Client: A tryptophan lies on the sheet of my target, acylphosphatase, right where a nanobody is modelled to sit.

The target sequence is: MKRLTLKIYGDVQNVFFRQNVLEVAKRLQLTGWVRNDKDGCVSVVAEGEEDKLIELLGYCSEGPKMSVVEDVVEKWEHIKSNKFEEFKIMY

The starting nanobody is: DVQLVESGGGLVQPGGSLRLSCAYSGSSLDDYDTDWYRQAPGKERELVAGILSLELLGADSTNYADSVKGRFTISRDSAKNTVYLQMNSLKPEDTAVYYCNAELPSEYSSEDYWGQGTQVTVSS

A model of the two together, with the target as the first chain:
């Protein structure tokens, strides 16, 4: 069981990034959250199977059509159990 | 070596409040994810609330079991090296031994440490 934490830099707010991440994460059966940060970044915390988390990372690295993803800083952690019951948008 | 000491448990009437403390010693809580679990007799230990130290994002993330959302609040005080669980609107079904767990997540493995537990009893 893994946790993937992402900080996504670029022109990534107000382009439906969070809503698309939510839909992708739910399809991949991942739990966690996505949030717009005050600094203009998008933050993602996701927990689940490593292969599904890799798919989420790939999506976040491309971003939705109206976005420009400039960088994605990622951190991978081994965890014993999920800390979240669902995937949500955090405000 | 990190050690965890829970306190603040006791007997309380339904609708009452308690605040549990999980005091860290031997290491700083800043490096750990802290969770509260509870276990009622004859039941499995269940996650109640957690506070994650998300270093990359410069923030903490909190999570709660559905059964306690809106009633319980987890927080931490780095100066006192203590994590708190504020429990409001207590119900008889909240009766359990409450355990604090500290997890040190890493790229390759995780280690965790448990306190001895504190009893919470909600009864008329």
């Amino acid at each position: 069981m893994k946790r993937l934490t992402l900080k996504i830099y670029g022109d990534v707010q107000n382009v439906f990034f969070r809503q698309n991440v939510l839909e992708v994460a739910k399809r991949l059966q991942l739990t966690g959250w996505v949030r717009n940060d005050k600094d203009g970044c998008v933050s993602v915390v996701a927990e689940g199977e490593e292969d599904k988390l890799i798919e989420l990372l790939g999506y976040c690295s491309e971003g939705p059509k109206m976005s420009v993803v400039e960088d994605v800083v990622e951190k991978w952690e081994h965890i014993k159990s999920n800390k979240f019951e669902e995937f949500k948008i955090m405000y | 070596d990190v050690q965890l000491v829970e306190s603040g448990g006791g007997l309380v009437q339904p609708g009452g409040s308690l605040r549990l403390s999980c005091a860290y010693s031997g290491s700083s809580l800043d490096d750990y994810d802290t969770d509260w679990y509870r276990q009622a007799p004859g039941k499995e230990r269940e996650l109640v609330a957690g506070i994650l130290s998300l270093e990359l994002l410069g923030a903490d993330s909190t999570n709660y079991a559905d059964s306690v959302k809106g009633r319980f609040t987890i927080s931490r005080d780095s100066a006192k090296n203590t994590v708190y669980l504020q429990m409001n609107s207590l119900k008889p079904e909240d009766t359990a031994v409450y355990y604090c767990n500290a997890e040190l997540p890493s790229e390759y493995s995780s280690e965790d440490y448990w306190g001895q537990g504190t009893q919470v009893t909600v009864s008329s």

What surrounds that tryptophan?

Consultant: Every structure and binding verdict here comes from computation, not experiment. Numbering runs sequentially along each chain, without an antibody scheme. The tryptophan is target W33, covered by the binder's L54 and L57 from CDR2 and S61 from the framework. CDR3 follows target E77 and H78, while binder acids pair with target R3, K75, K80 and K83. Each variant is compared with the best design so far, the reference.

Client: Is E to S at position 107 something I'd regret ordering, binding-wise?

Consultant: Not really; predicted binding is about the same. This CDR3 glutamate only grazes target W76. Serine makes a backbone hydrogen bond to target H78, with no evident benefit, so the starting design stays the reference.

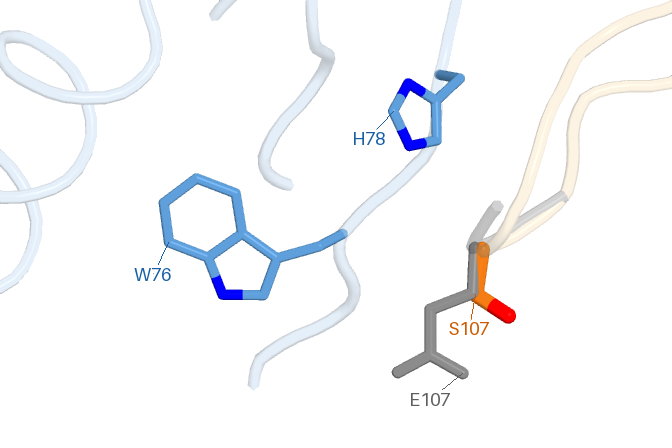
E to S at position 107, with the old side chain gray, the new one orange, and target W76 and H78 blue. Each close-up shows one of several predicted models, with close polar atoms joined by dashes; some don't hold up in repeat predictions, and the text doesn't count them.

Client: How would you classify Y to D at position 108: enhancing, neutral or detrimental?

Consultant: Neutral for predicted affinity. Either residue merely brushes target H78, which suggests that this CDR3 ring contributes little.

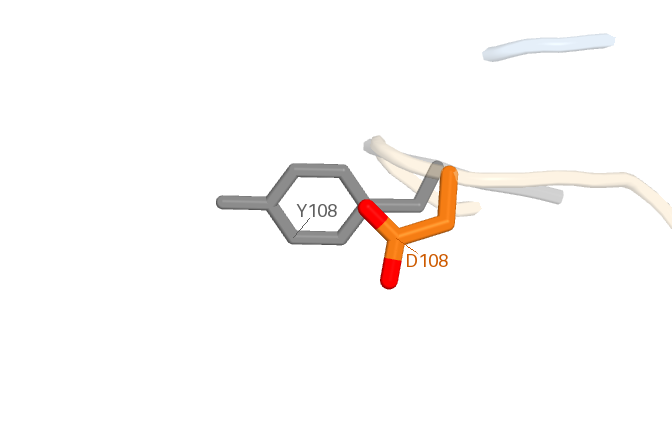
Y to D at position 108, with no target residue near enough to draw.

Client: What's the verdict on L to Y at position 57?

Consultant: Unfavourable, with weaker binding expected. Leucine nestles among target T5, K7, W33 and S43. The tyrosine variant cannot be placed reliably, so its contacts are unknown, but a larger ring with a polar tip may not fit there.

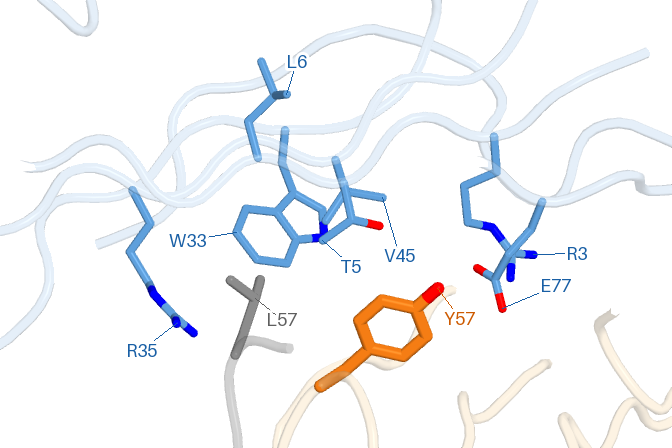
L to Y at position 57, laid onto the earlier pose near target T5, W33, R35 and V45.

Client: Would I regret ordering P to L at position 105?

Consultant: No, predicted binding improves greatly, and this becomes the reference. Both residues rest against target E77, but contacts shift elsewhere. Binder L54 reaches target V45, binder S61 moves its packing from target W33 to F84, and binder E107 gains a backbone hydrogen bond to target K2. Some contacts with target K83 go. Removing proline's backbone constraint may let CDR3, and the whole binder, settle better.

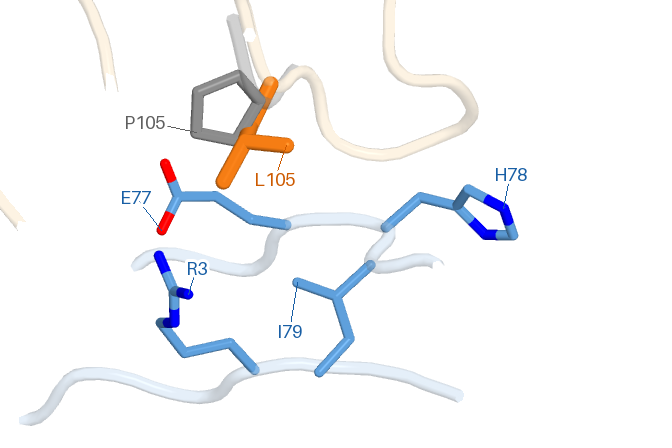
P to L at position 105, beside target R3, E77, H78 and I79.

Client: How does Y to S at position 108 classify?

Consultant: Neutral in the model. Serine skims target H78 just as tyrosine does, so there seems little to lose by shrinking it. Tyrosine stays.

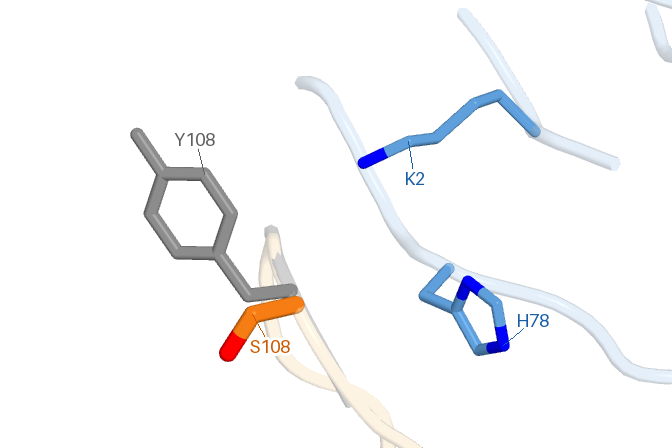
Y to S at position 108, with target K2 and H78.

Client: Your verdict on L to F at position 52?

Consultant: Unfavourable: computed binding weakens. Both CDR2 side chains lie against target R3, K83 and F84. With phenylalanine, binder L56 picks up target L6 and K7, but binder S61 loses its hydrogen bond to target W33. The added bulk may nudge the loop out of position.

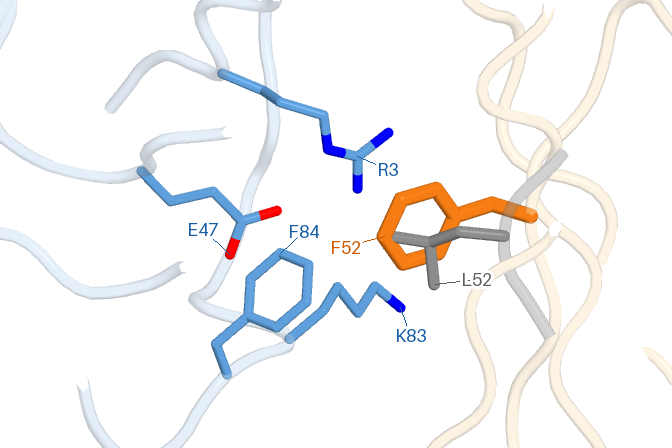
L to F at position 52, among target R3, E47, K83 and F84.

Client: Is L to A at position 56 a swap I'd regret?

Consultant: Probably; predicted binding gets much worse. This CDR2 leucine covers target T5 and V73, whereas alanine only grazes target K7. A methyl group is presumably too short to bury that patch of sheet.

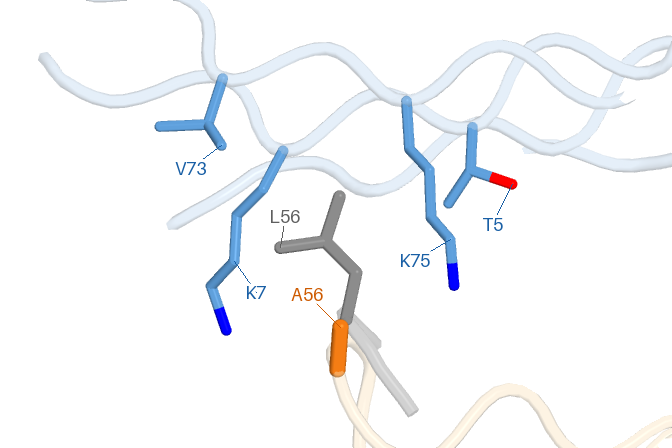
L to A at position 56, facing target T5, K7, V73 and K75.

Client: Classify a pair for me: E to P at position 107 with S to D at position 110.

Consultant: Detrimental to modelled affinity. Proline keeps glutamate's packing against target W76 but loses the backbone hydrogen bond to target K2. Aspartate sits against target K80, which serine hardly reaches. The lost bond could matter, though the two CDR3 swaps cannot be separated here.

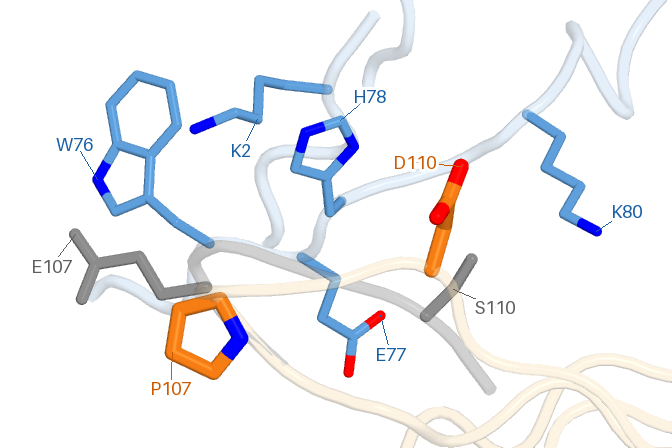
E to P at position 107 and S to D at position 110, near target K2, W76, H78 and K80.

Client: What's the verdict on L to P at position 105 with E to Y at position 111?

Consultant: Strongly unfavourable, with much weaker predicted binding. Proline still meets target E77, but the contacts with target V45, F84 and K2 that accompany leucine disappear. Tyrosine brushes target K80, where glutamate has no lasting partner. Restoring proline is the likely cause, given the earlier single swap, although tyrosine may contribute.

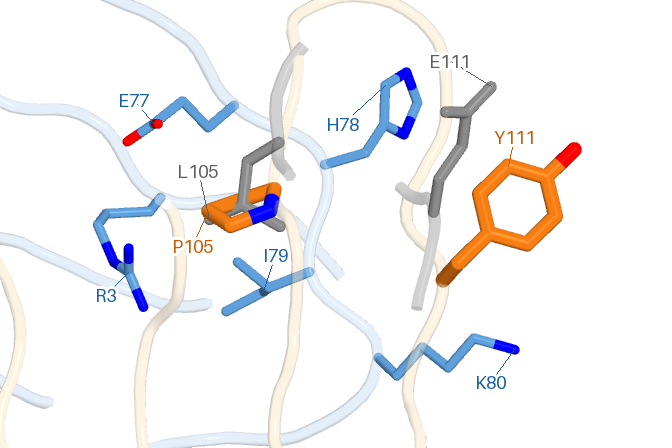
L to P at position 105 and E to Y at position 111, near target R3, E77, H78 and K80.

Client: Would I regret Y to I at position 108?

Consultant: Not really; expected binding is essentially unchanged. Isoleucine adds a glancing touch on target K2 to the one on H78, apparently too little for a hydrophobic side chain to help. The reference stands.

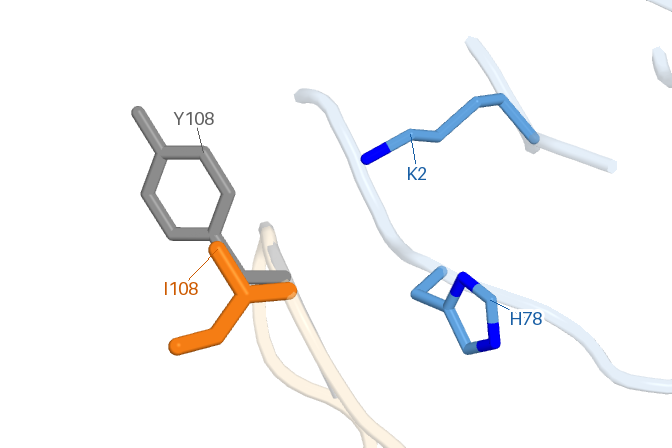
Y to I at position 108, with target K2 and H78.

Client: Is S to N at position 109 enhancing, neutral or detrimental?

Consultant: Detrimental, by prediction. Both residues at this CDR3 position scarcely reach target H78, so the contacts don't explain the drop.

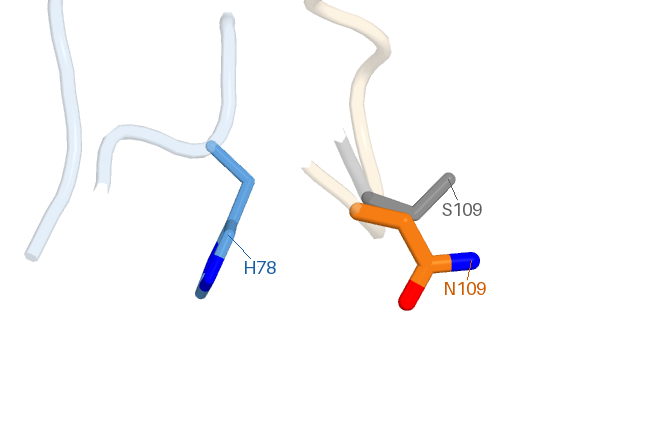
S to N at position 109, next to target H78.

Client: And the verdict on L to I at position 52?

Consultant: Favourable: predicted binding improves, and I52 joins L105 in the reference. Isoleucine keeps leucine's contacts with target R3 and F84, though not with K83 in this model. No new contact accounts for the gain; branching nearer the backbone may simply suit the space.

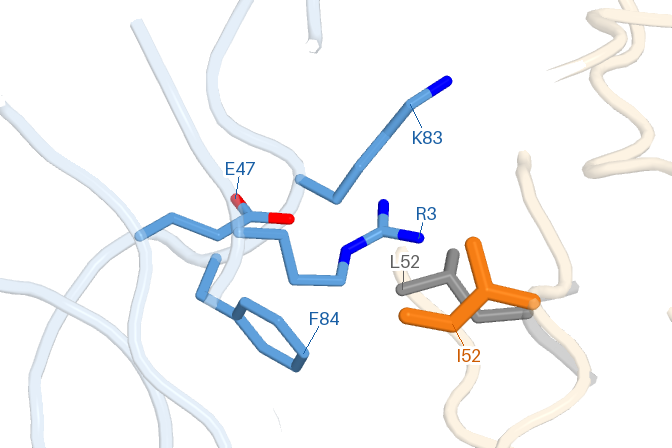
L to I at position 52, among target R3, E47, K83 and F84.

Client: Would I regret ordering L to N at position 54 with A to G at position 59?

Consultant: Probably; computed binding falls steeply. Asparagine gives up leucine's hold on target W33 and V45 and hydrogen-bonds to target T5 instead. Glycine loses alanine's faint touch on target R35, and binder L57 slips off target K7 and S43. A polar contact may be poor compensation for hydrophobic burial, but glycine could also loosen CDR2.

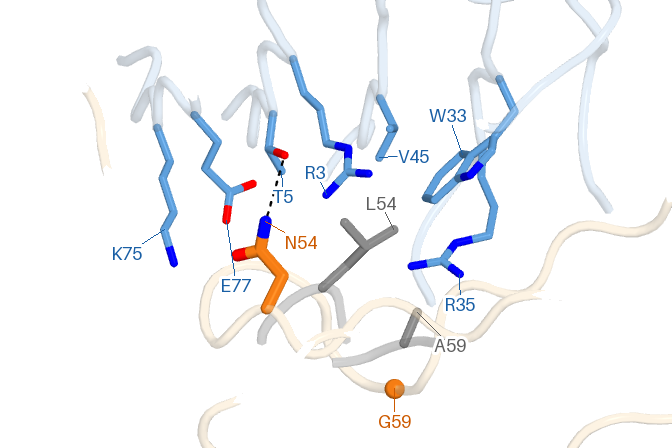
L to N at position 54 and A to G at position 59, near target T5, W33, R35 and V45.

Client: How would you classify L to A at position 54 alone?

Consultant: Strongly detrimental to predicted affinity. Alanine makes no lasting contact in place of those with target W33 and V45. Binder L57 also loses target K7 and its backbone bond to R35, and binder S61 leaves target F84. That suggests L54 both anchors the loop and positions its neighbours.

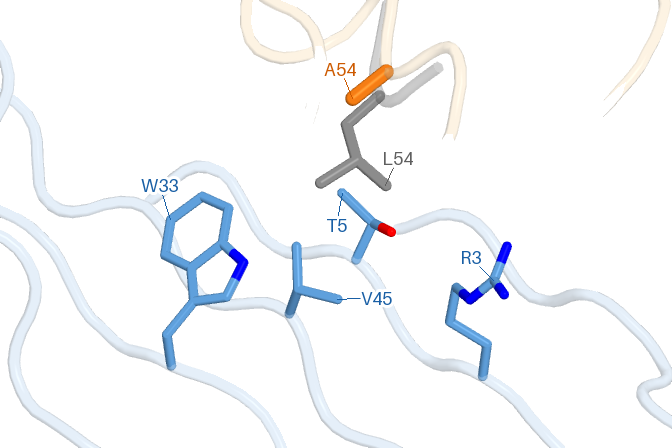
L to A at position 54, facing target R3, T5, W33 and V45.

Client: What's the verdict on L to S at position 56 with S to G at position 110?

Consultant: Unfavourable, with far weaker binding expected. Leucine's packing on target T5 and V73 gives way to light touches on T5 and K75. Binder position 110 stays at the fringe of target H78 and K80. The result echoes alanine at position 56, so losing leucine probably dominates, though glycine's share is unknown.

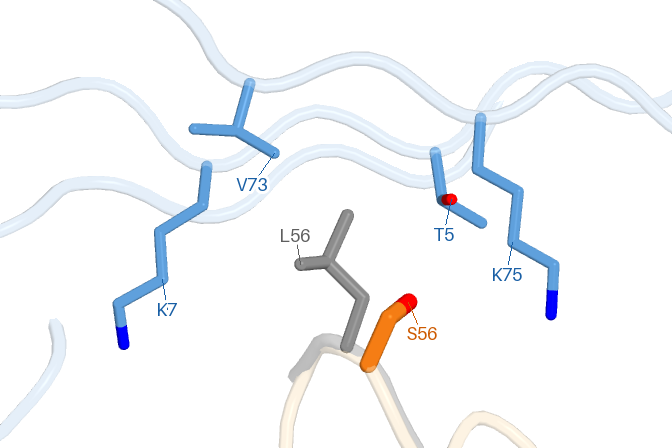
L to S at position 56, facing target T5, K7, V73 and K75.

Client: Is I to W at position 52 with E to K at position 107 an order I'd regret?

Consultant: Probably; predicted binding is far worse, and no dependable pose emerges. In the reference, isoleucine meets target R3 and F84, and glutamate meets target K2 and W76. Tryptophan may be too bulky, as phenylalanine seems to be, and lysine may repel target K2. Neither swap is isolated.

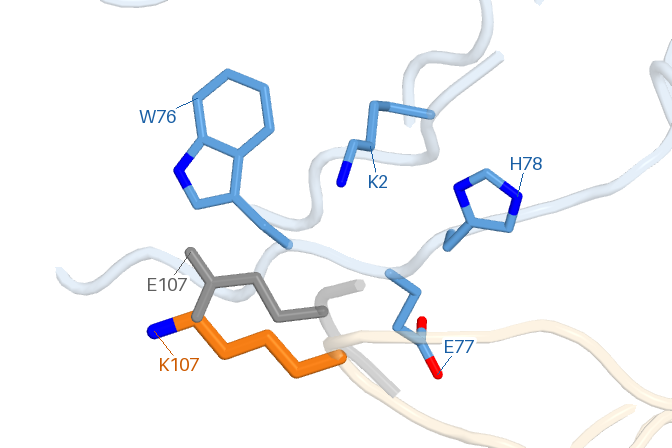
E to K at position 107, near target K2, W76, E77 and H78.

Client: How do you classify D to S at position 30 with D to N at position 35?

Consultant: Enhancing, in the prediction, and both CDR1 swaps enter the reference. Position 30 has no stable target contact either way. At position 35, a salt bridge to target K83 becomes a hydrogen bond. Binder E103 already pairs with that lysine, so removing an acid may ease charge crowding, but the credit belongs to the pair.

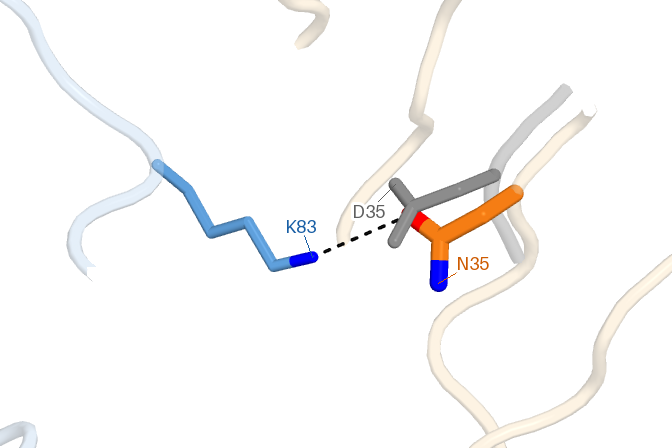
D to N at position 35, beside target K83.

Client: Your verdict on E to Y at position 103?

Consultant: Very unfavourable: modelled binding is much weaker. This CDR3 glutamate forms a salt bridge with target K83, and the tyrosine variant has no trustworthy placement. Lost charge pairing, added bulk or both could be responsible.

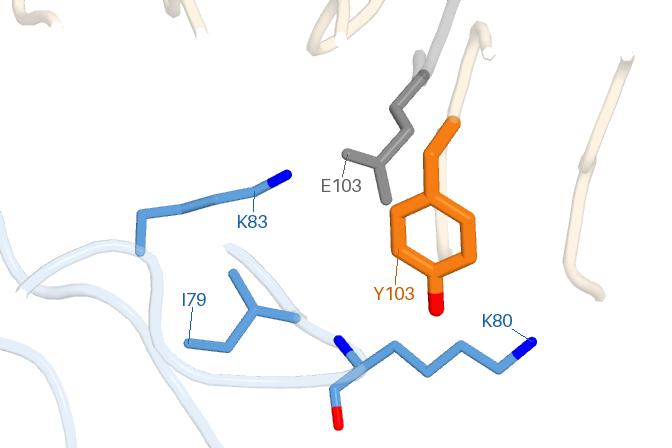
E to Y at position 103, near target I79, K80 and K83.

Client: Which design comes out best overall?

Consultant: The one carrying D to S at position 30, D to N at position 35, L to I at position 52 and P to L at position 105. It is predicted to bind far better than the start, with a confidently modelled interface.

Its sequence is: DVQLVESGGGLVQPGGSLRLSCAYSGSSLSDYDTNWYRQAPGKERELVAGIISLELLGADSTNYADSVKGRFTISRDSAKNTVYLQMNSLKPEDTAVYYCNAELLSEYSSEDYWGQGTQVTVSS

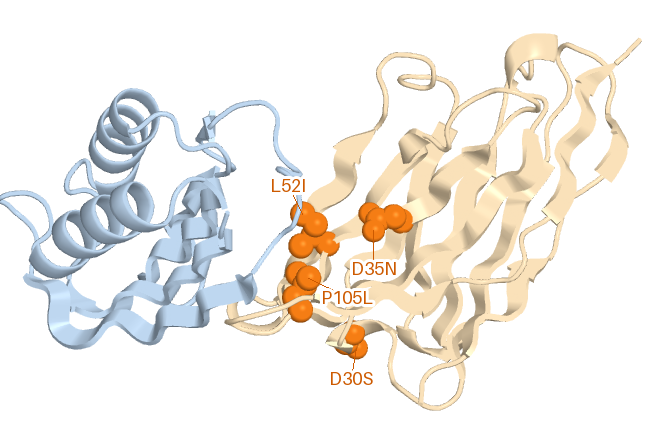
The whole final complex, with the target pale blue, the binder pale orange and side chains that differ from the start as orange spheres.

Client: So what does this target want from a binder?

Consultant: The predictions favour medium-sized aliphatic side chains in CDR2: L54 on target W33 and V45, L56 on target T5 and V73, L57 among target T5, K7, W33 and S43, and I52 against target R3 and F84. In CDR3 they prefer leucine to proline at position 105, beside the backbone hydrogen bonds from binder S106 and E107 to target H78 and K2.

Around that core, the target's basic residues take polar partners: binder E103 and N35 for K83, the asparagine favoured together with binder S30. Binder D33 and D112 pair with target R3 and K80, although no swap tests them. Binder position 108 tolerates varied chemistry with no predicted gain.

On the binder, the predictions argue against small or polar replacements at 54 and 56, aromatic rings at 52, 57 and 103, and, for unclear reasons, asparagine at 109.